# Reshaping a minibinder for a KTSC domain-containing protein

The target is a KTSC domain-containing protein from Alphaproteobacteria.

Target sequence: MIVARLKPNELREFLFGKTLNCYDPESRAHIATAHYGQDGVCRMTFSDGTEDTGVFGLTDDIYWTQYKRFRSGTLNKFYLESVAPQIAQAFHTDGRRAFLQTPLPTLENETLESR

Starting binder: QPLSAVEELRRAIARLSDADIDEVIAQMRANGTSEHRIARFERMARRHRRRRSSSSSSSSRRRRRRRIRDAQFALNALVLFDDGEDEEERRRRQ

Predicted complex (target, then binder):
Amino acid sequence: MIVARLKPNELREFLFGKTLNCYDPESRAHIATAHYGQDGVCRMTFSDGTEDTGVFGLTDDIYWTQYKRFRSGTLNKFYLESVAPQIAQAFHTDGRRAFLQTPLPTLENETLESR
Amino acid sequence: QPLSAVEELRRAIARLSDADIDEVIAQMRANGTSEHRIARFERMARRHRRRRSSSSSSSSRRRRRRRIRDAQFALNALVLFDDGEDEEERRRRQ
């Protein structure tokens, strides 16, 4: 079991005011860039040029997002586990891996702990 | 009730021609989407194409681009925000 789940204060620090790159955990290809504003507004821009805006927030060690168009405005919920400095693996609340998030510009030279 | 990411993608696929589906797959590969996710899309596209009526076989270039863009939105939502594996997908794991 991985014990590196981000605590509420670490989760806030990792997200608020940050621009994070989202990567496929299997292929490590860049999927999208997420902007998490200090004001609770977020924006997601995918590599194919699609984009959307929404809101986000925290509840304990879970963060949630709600976009205007993605999933018809349904809430998305995740927790994060640290897999390397500045790199977190996002998980759906049922424990399935979702994506990697990092402020780093690439994953090319990173060694990741896996779950 | 809001639609699941899977159901939104199924609806978007239903409006695509076979050529449109091939274009979406090509874009998924160009963007580095895993083969597992591409295979999932292909299975969904094959199932919905078999049920398609023979209605509208052509459309303006603008309408085609919109249908492809809608599928990209639904697919991207599934890639990042999939909140659960559907029953059919689970059964295929043997």
């Amino acid at each position: 079991m991985i014990v590196a789940r981000l605590k509420p204060n670490e989760l806030r620090e990792f997200l608020f005011g940050k621009t994070l790159n989202c990567y496929d955990p299997e292929s490590r290809a860049h999927i999208a860039t997420a902007h998490y504003g200090q004001d609770g507004v977020c924006r997601m821009t995918f590599s194919d040029g699609t984009e959307d805006t929404g809101v986000f927030g925290l509840t304990d060690d879970i963060y949630w997002t709600q976009y205007k168009r993605f999933r018809s405005g349904t809430l998305n919920k995740f927790y994060l586990e640290s897999v390397a400095p500045q790199i977190a693996q996002a998980f759906h609340t049922d424990g399935r891996r979702a994506f990697l998030q990092t402020p780093l510009p690439t994953l090319e030279n990173e060694t990741l702990e896996s779950r | 009730q809001p639609l699941s990411a899977v159901e939104e993608l199924r609806r978007a696929i239903a409006r695509l021609s076979d050529a449109d589906i091939d274009e979406v797959i090509a874009q998924m590969r160009a963007n580095g989407t895993s083969e597992h996710r591409i295979a999932r899309f292909e299975r969904m596209a094959r199932r919905h194409r078999r049920r398609r009526s023979s209605s509208s076989s052509s459309s303006s270039r603008r309408r085609r681009r919109r249908r492809i863009r809608d599928a990209q939105f639904a697919l991207n939502a599934l890639v990042l925000f999939d909140d659960g594996e559907d029953e059919e997908e689970r059964r295929r794991r043997q």

All structures and binding outcomes here are computed predictions, not measurements.

## F73N+F81L

The starting design is our first baseline. On its helix 4, Phe73 lies against target Thr50, Glu51, Arg69 and Phe70, while Phe81 meets target Tyr67, Phe70, Arg71, Asn76 and Phe78. Is F73N+F81L predicted to bind better or worse?

Far worse; predicted binding drops sharply, and the mutant cannot be placed reliably. Losing both rings probably strips away packing around target Phe70.

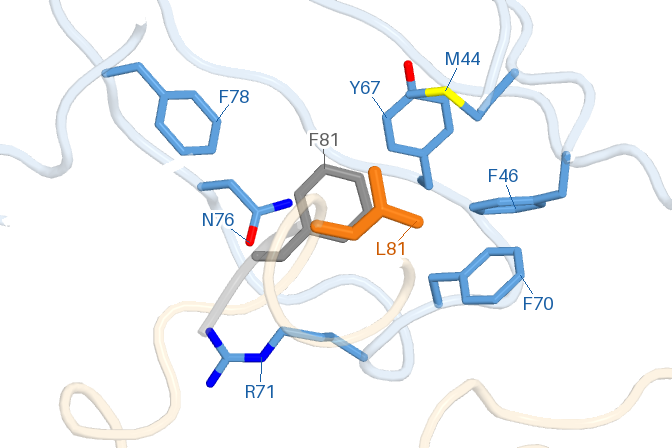
F81L near target Tyr67, Phe70 and Phe78, with the old side chain gray, the new one orange and target residues blue. These views use one predicted model apiece and draw its polar contacts as dashes; the description keeps to bonds found in a majority of the models.

## A5D+F73H

Binder Ala5, in helix 1, touches target Arg71, and binder Phe73 covers the patch around target Thr50 and Phe70. Would you expect a gain, a loss or no real change from A5D+F73H?

A large predicted loss, with no dependable binding arrangement. Histidine keeps a ring but may be too polar for this patch, though the new aspartate could also be responsible.

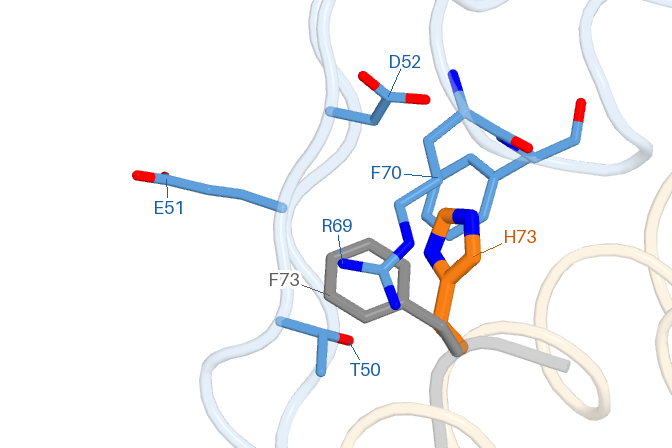
F73H laid onto the earlier design's pose, beside target Thr50, Glu51, Arg69 and Phe70.

## N76Y

Binder Asn76, in helix 4, rests against target Phe46 and hydrogen-bonds to target Asp48 and Thr50. Is N76Y an improvement or a regression?

A large predicted regression, leaving the binder's position uncertain. Tyrosine is probably too bulky for a site where a short amide reaches both polar partners.

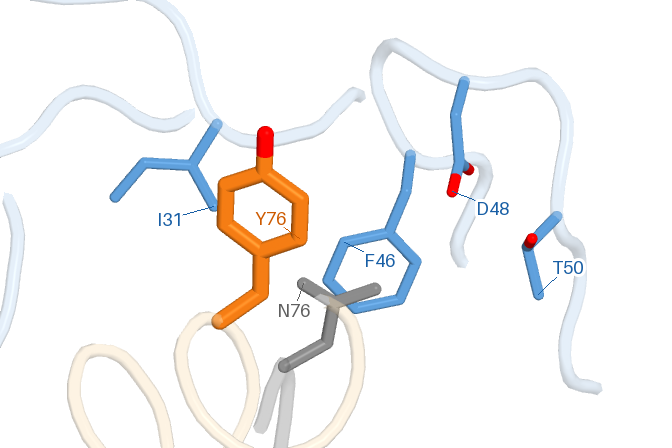
N76Y beside target Phe46, Asp48 and Thr50.

## D70Y+V79P+D83L

In binder helix 4, Asp70 forms a salt bridge with target Arg69, and Val79 touches target Ile31. In the following loop, Asp83 pairs with target Arg71. Is D70Y+V79P+D83L better than the baseline, worse or the same?

Far worse in the prediction, with no trustworthy complex. Both salt-bridging acids are gone and proline tends to break helices, so several causes are plausible.

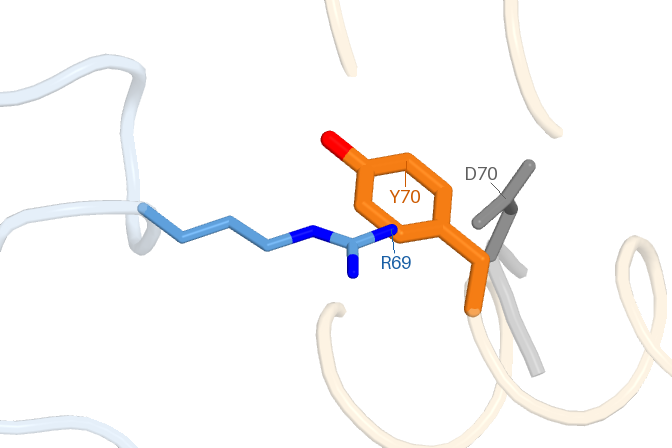
D70Y laid onto the earlier design's pose, beside target Arg69.

## R37E+R69W+D83Y

Binder Arg37, in helix 3, pairs with target Asp24. Binder Arg69, in helix 4, touches target Thr50, and binder Asp83 pairs with target Arg71. Should R37E+R69W+D83Y make predicted binding stronger or weaker?

Much weaker, as modelled, and no clear placement emerges. Glutamate may repel target Asp24 while tyrosine forfeits the charge pairing with target Arg71, but no replacement is tested alone.

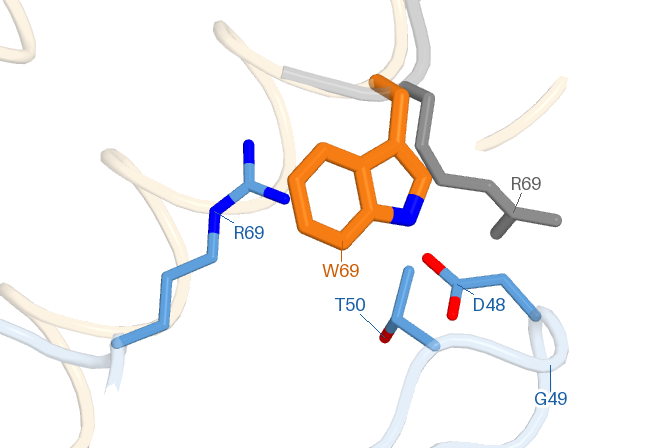
R69W laid onto the earlier design's pose, near target Asp48, Thr50 and Arg69.

## G32F+R69S+F73D

The backbone of binder loop residue Gly32 hydrogen-bonds to target Ser27, while binder Arg69 and Phe73 both touch target Thr50. Does G32F+R69S+F73D fare better or worse?

Worse; predicted binding drops, and the new contacts are uncertain. One possible cause is that aspartate removes the ring's packing and brings negative charge near target Glu51.

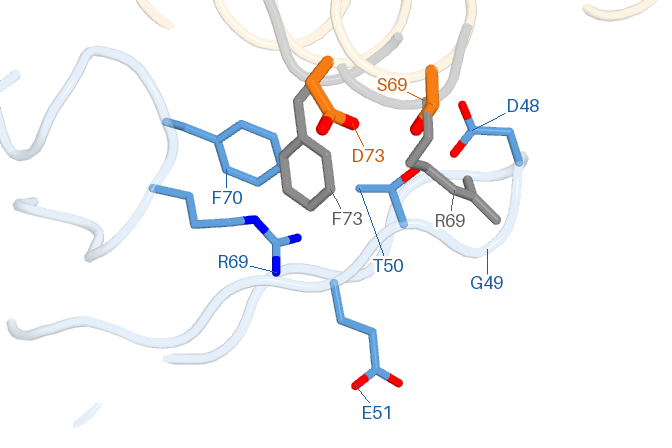
F73D and R69S near target Thr50, Glu51, Arg69 and Phe70.

## S34A

Ser34, in a binder loop, only grazes target Asp24 and Glu26. Say we introduce S34A: gain, loss or no real change?

A predicted gain, and this mutant becomes the baseline. The alanine merely brushes target Asp24 and Ser27, but binder Asn31 now meets target Asp48, and binder His36 hydrogen-bonds to target Asp24. The benefit may be indirect, through how the loop positions its neighbours.

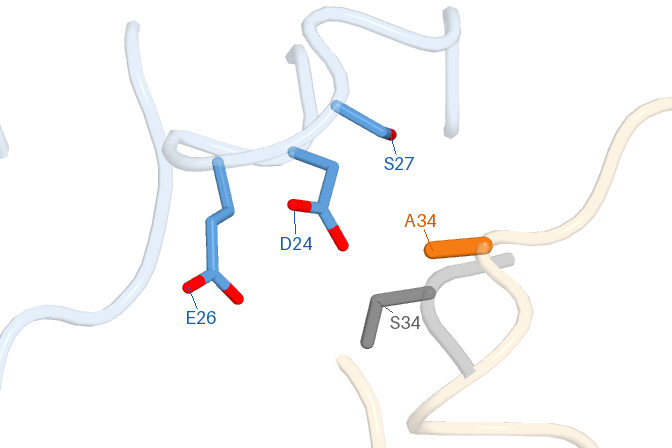
S34A beside target Asp24, Glu26 and Ser27.

## A5R+Q72H+E87V

Binder Ala5 now lightly touches target Arg71. Binder Gln72, in helix 4, skims target Asp48 and Thr50, while Glu87, in helix 5, has no lasting target contact. Is A5R+Q72H+E87V an improvement or a regression?

A large predicted regression, without a reliable binding geometry. Repulsion between the new arginine and target Arg71 is plausible, although the other replacements may contribute.

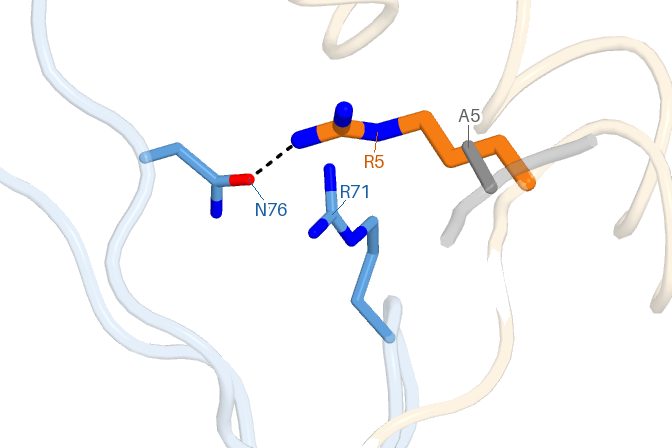
A5R near target Arg71 and Asn76.

## L80F

Binder Leu80, in helix 4, sits in a hydrophobic pocket of target Ile31, Met44, Phe46 and Phe99. Is L80F better, worse or the same?

Worse, by prediction. The ring keeps those partners and adds target Cys22 and Ala32, while binder Gln72 settles against target Asp48. These added contacts do not explain the decline; perhaps the rigid ring fits awkwardly.

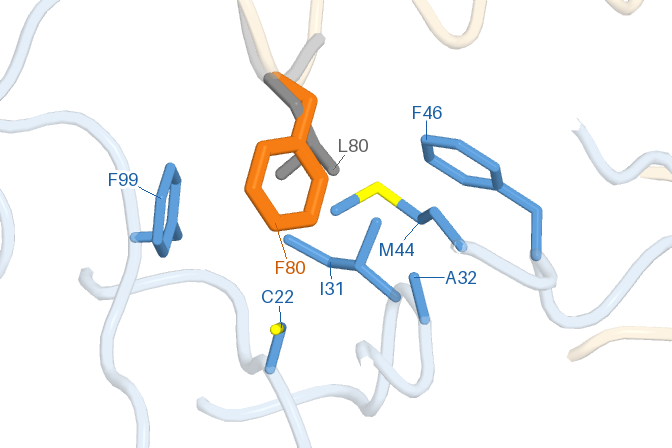
L80F among target Cys22, Ile31, Ala32, Met44, Phe46 and Phe99.

## Q72L+E88I

Binder Gln72 lies at the edge of target Asp48 and Thr50, and binder Glu88, in helix 5, has no regular target partner. With Q72L+E88I, is modelled binding stronger or weaker?

Weaker, as computed. Leucine grazes target Asp48, and isoleucine finds no steady partner. Binder Phe73 gains target Asp52, but binder Asp82 loses its backbone hydrogen bond to target His92. That loss may matter, though its link to either replacement is unclear.

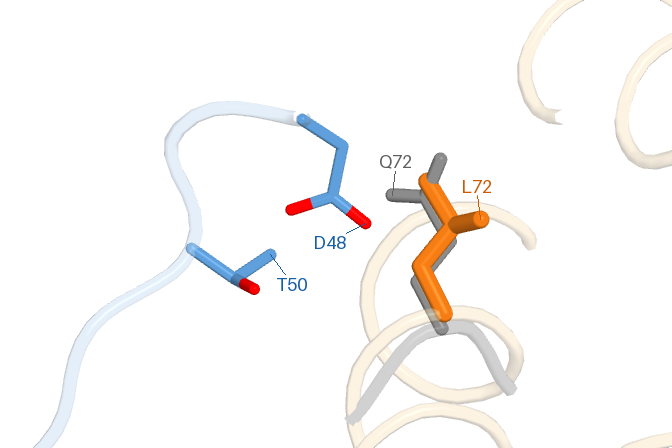
Q72L beside target Asp48 and Thr50.

## A77V+E88Q

Binder Ala77, in helix 4, lies against target Phe70, while binder Glu88 makes no steady contact. Is A77V+E88Q expected to bind better or worse?

Worse; predicted binding falls. Valine still touches target Phe70, but binder Glu8 loses its packing against target Arg71 and a hydrogen bond to target Ser72. Binder Asn31 also leaves target Asp48. The branched valine may nudge the two proteins apart.

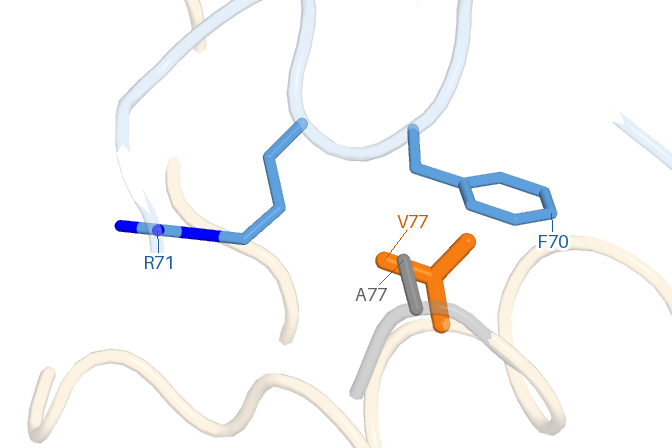
A77V beside target Phe70 and Arg71.

## A77S+F81L+E87G

Binder Ala77 touches target Phe70, and binder Phe81 nestles among target Met44, Tyr67, Phe70, Arg71, Asn76 and Phe78. Binder Glu87 has no stable target partner. Does A77S+F81L+E87G bring a gain, a loss or no real change?

A predicted loss. Serine hydrogen-bonds to the backbone of target Arg71, but leucine misses target Met44, Tyr67 and Phe78. Binder Asp82 trades its bonds with target Arg96 for a salt bridge to target Arg71. An underfilled aromatic pocket is a likely contributor.

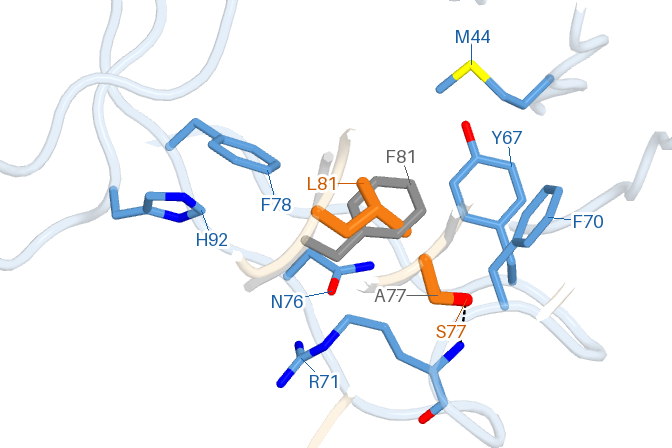
F81L and A77S among target Met44, Tyr67, Phe70, Arg71 and Phe78.

## N76Y with S34A in place

In the current baseline, binder Asn76 still touches target Phe46 and hydrogen-bonds to target Asp48 and Thr50. Is N76Y an improvement or a regression here?

A large predicted regression. Tyrosine contacts the same residues and bonds to target Asp48, but no longer to target Thr50. The contacts that binder Asn31 and His36 gained with S34A also vanish, suggesting that the bulk disturbs the wider fit.

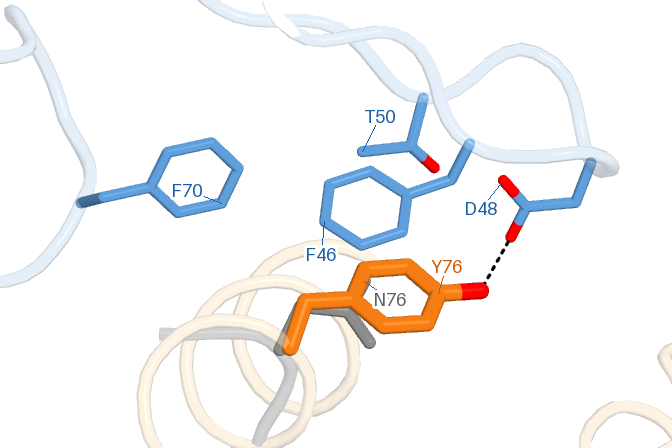
N76Y among target Phe46, Asp48, Thr50 and Phe70.

## H36R+L80M

Binder His36, in helix 3, hydrogen-bonds to target Asp24, and binder Leu80 occupies the pocket around target Met44 and Phe46. Is H36R+L80M better, worse or the same?

Better in the prediction, so both replacements join the baseline. Arginine forms salt bridges with target Asp24 and Glu26. Methionine keeps leucine's partners and reaches target Cys22, perhaps flexing where phenylalanine cannot. Either replacement, or both, could supply the benefit.

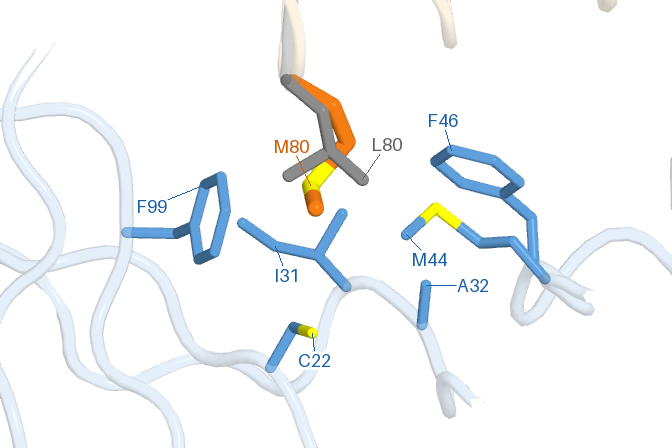
L80M among target Cys22, Ile31, Met44, Phe46 and Phe99.

## Q72R+N76Y

Binder Gln72 now rests against target Asp48, while binder Asn76 hydrogen-bonds to target Asp48 and Thr50. Which word fits the predicted binding of Q72R+N76Y: stronger or weaker?

Much weaker, as modelled. Arginine forms a salt bridge with target Asp48, yet tyrosine again lacks the hydrogen bond to target Thr50, and binder Phe73 shifts from target Glu51 to Asp52. Given its results alone, N76Y is the likely cause.

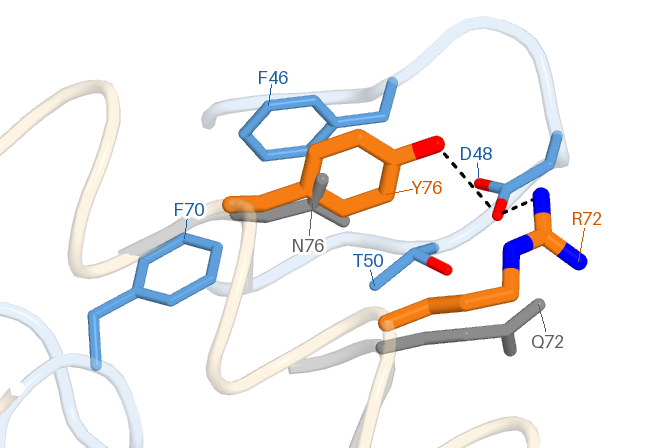
N76Y and Q72R beside target Phe46, Asp48 and Thr50.

## R37H+A77G+V79I

Binder Arg37 forms a salt bridge with target Asp24, binder Ala77 touches target Phe70, and binder Val79 meets target Ile31. Does R37H+A77G+V79I fare better or worse?

Better; predicted binding improves, and all three replacements are kept. Histidine only brushes target Asp24, glycine skims target Arg71, and isoleucine stays against target Ile31. Target Arg71 gains a backbone hydrogen bond with binder Leu3, packing with binder Ala5 and a salt bridge with binder Glu8, which loses a hydrogen bond to target Ser72. Glycine may make room for this rearrangement, but no mutant isolates its effect.

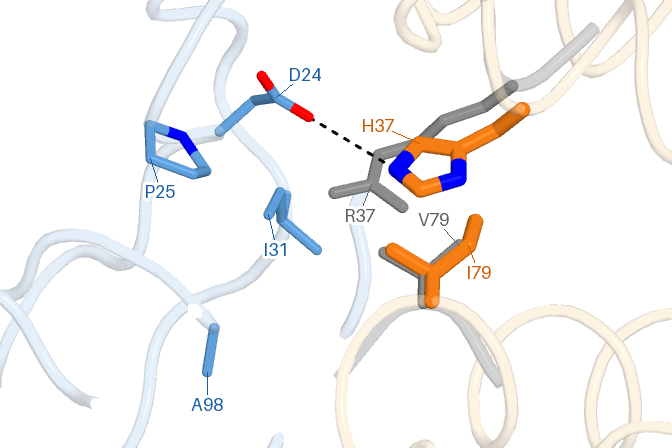
R37H and V79I with target Asp24, Pro25, Ile31 and Ala98.

## The resulting design

The best design carries S34A+H36R+R37H+A77G+V79I+L80M. It is predicted to bind far better than the start, with a confidently modelled interface.

Final binder: QPLSAVEELRRAIARLSDADIDEVIAQMRANGTAERHIARFERMARRHRRRRSSSSSSSSRRRRRRRIRDAQFALNGLIMFDDGEDEEERRRRQ

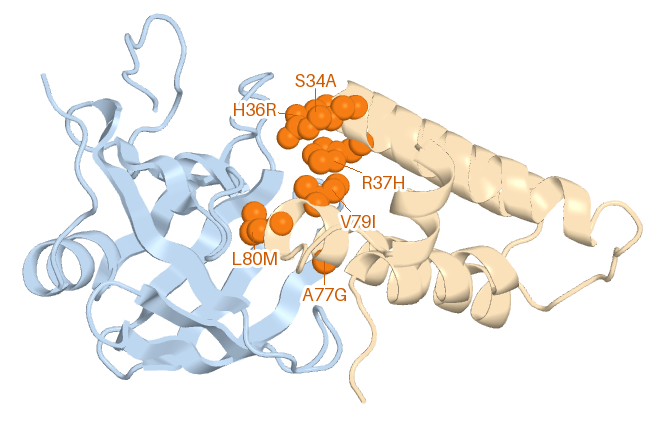
The final complex, with the target pale blue, the binder pale orange and side chains that differ from the start as orange spheres.

## What this target wants from a binder

The predictions favor an interface built on binder helix 4, with phenylalanine at 73 and 81 around target Phe70 and asparagine at 76 bonding to target Asp48 and Thr50. The best design also has a tiny residue at 77, a branched hydrophobic one at 79 and flexible methionine at 80, although each arrives alongside other replacements.

Around this core, the predictions favor complementary charges. Binder Arg36 faces target Asp24 and Glu26, with alanine nearby at binder position 34. Binder Asp70 pairs with target Arg69, binder Glu8 and Asp83 with target Arg71, and binder Asp82 with target Arg96.

The clearest things to avoid in the binder are tyrosine at 76 and phenylalanine at 80, each unfavorable on its own. Combined mutants also argue, less directly, against polar residues at 73, leucine at 81, anything larger than alanine at 77, proline at 79, charge at 5 and loss of the acid at 83.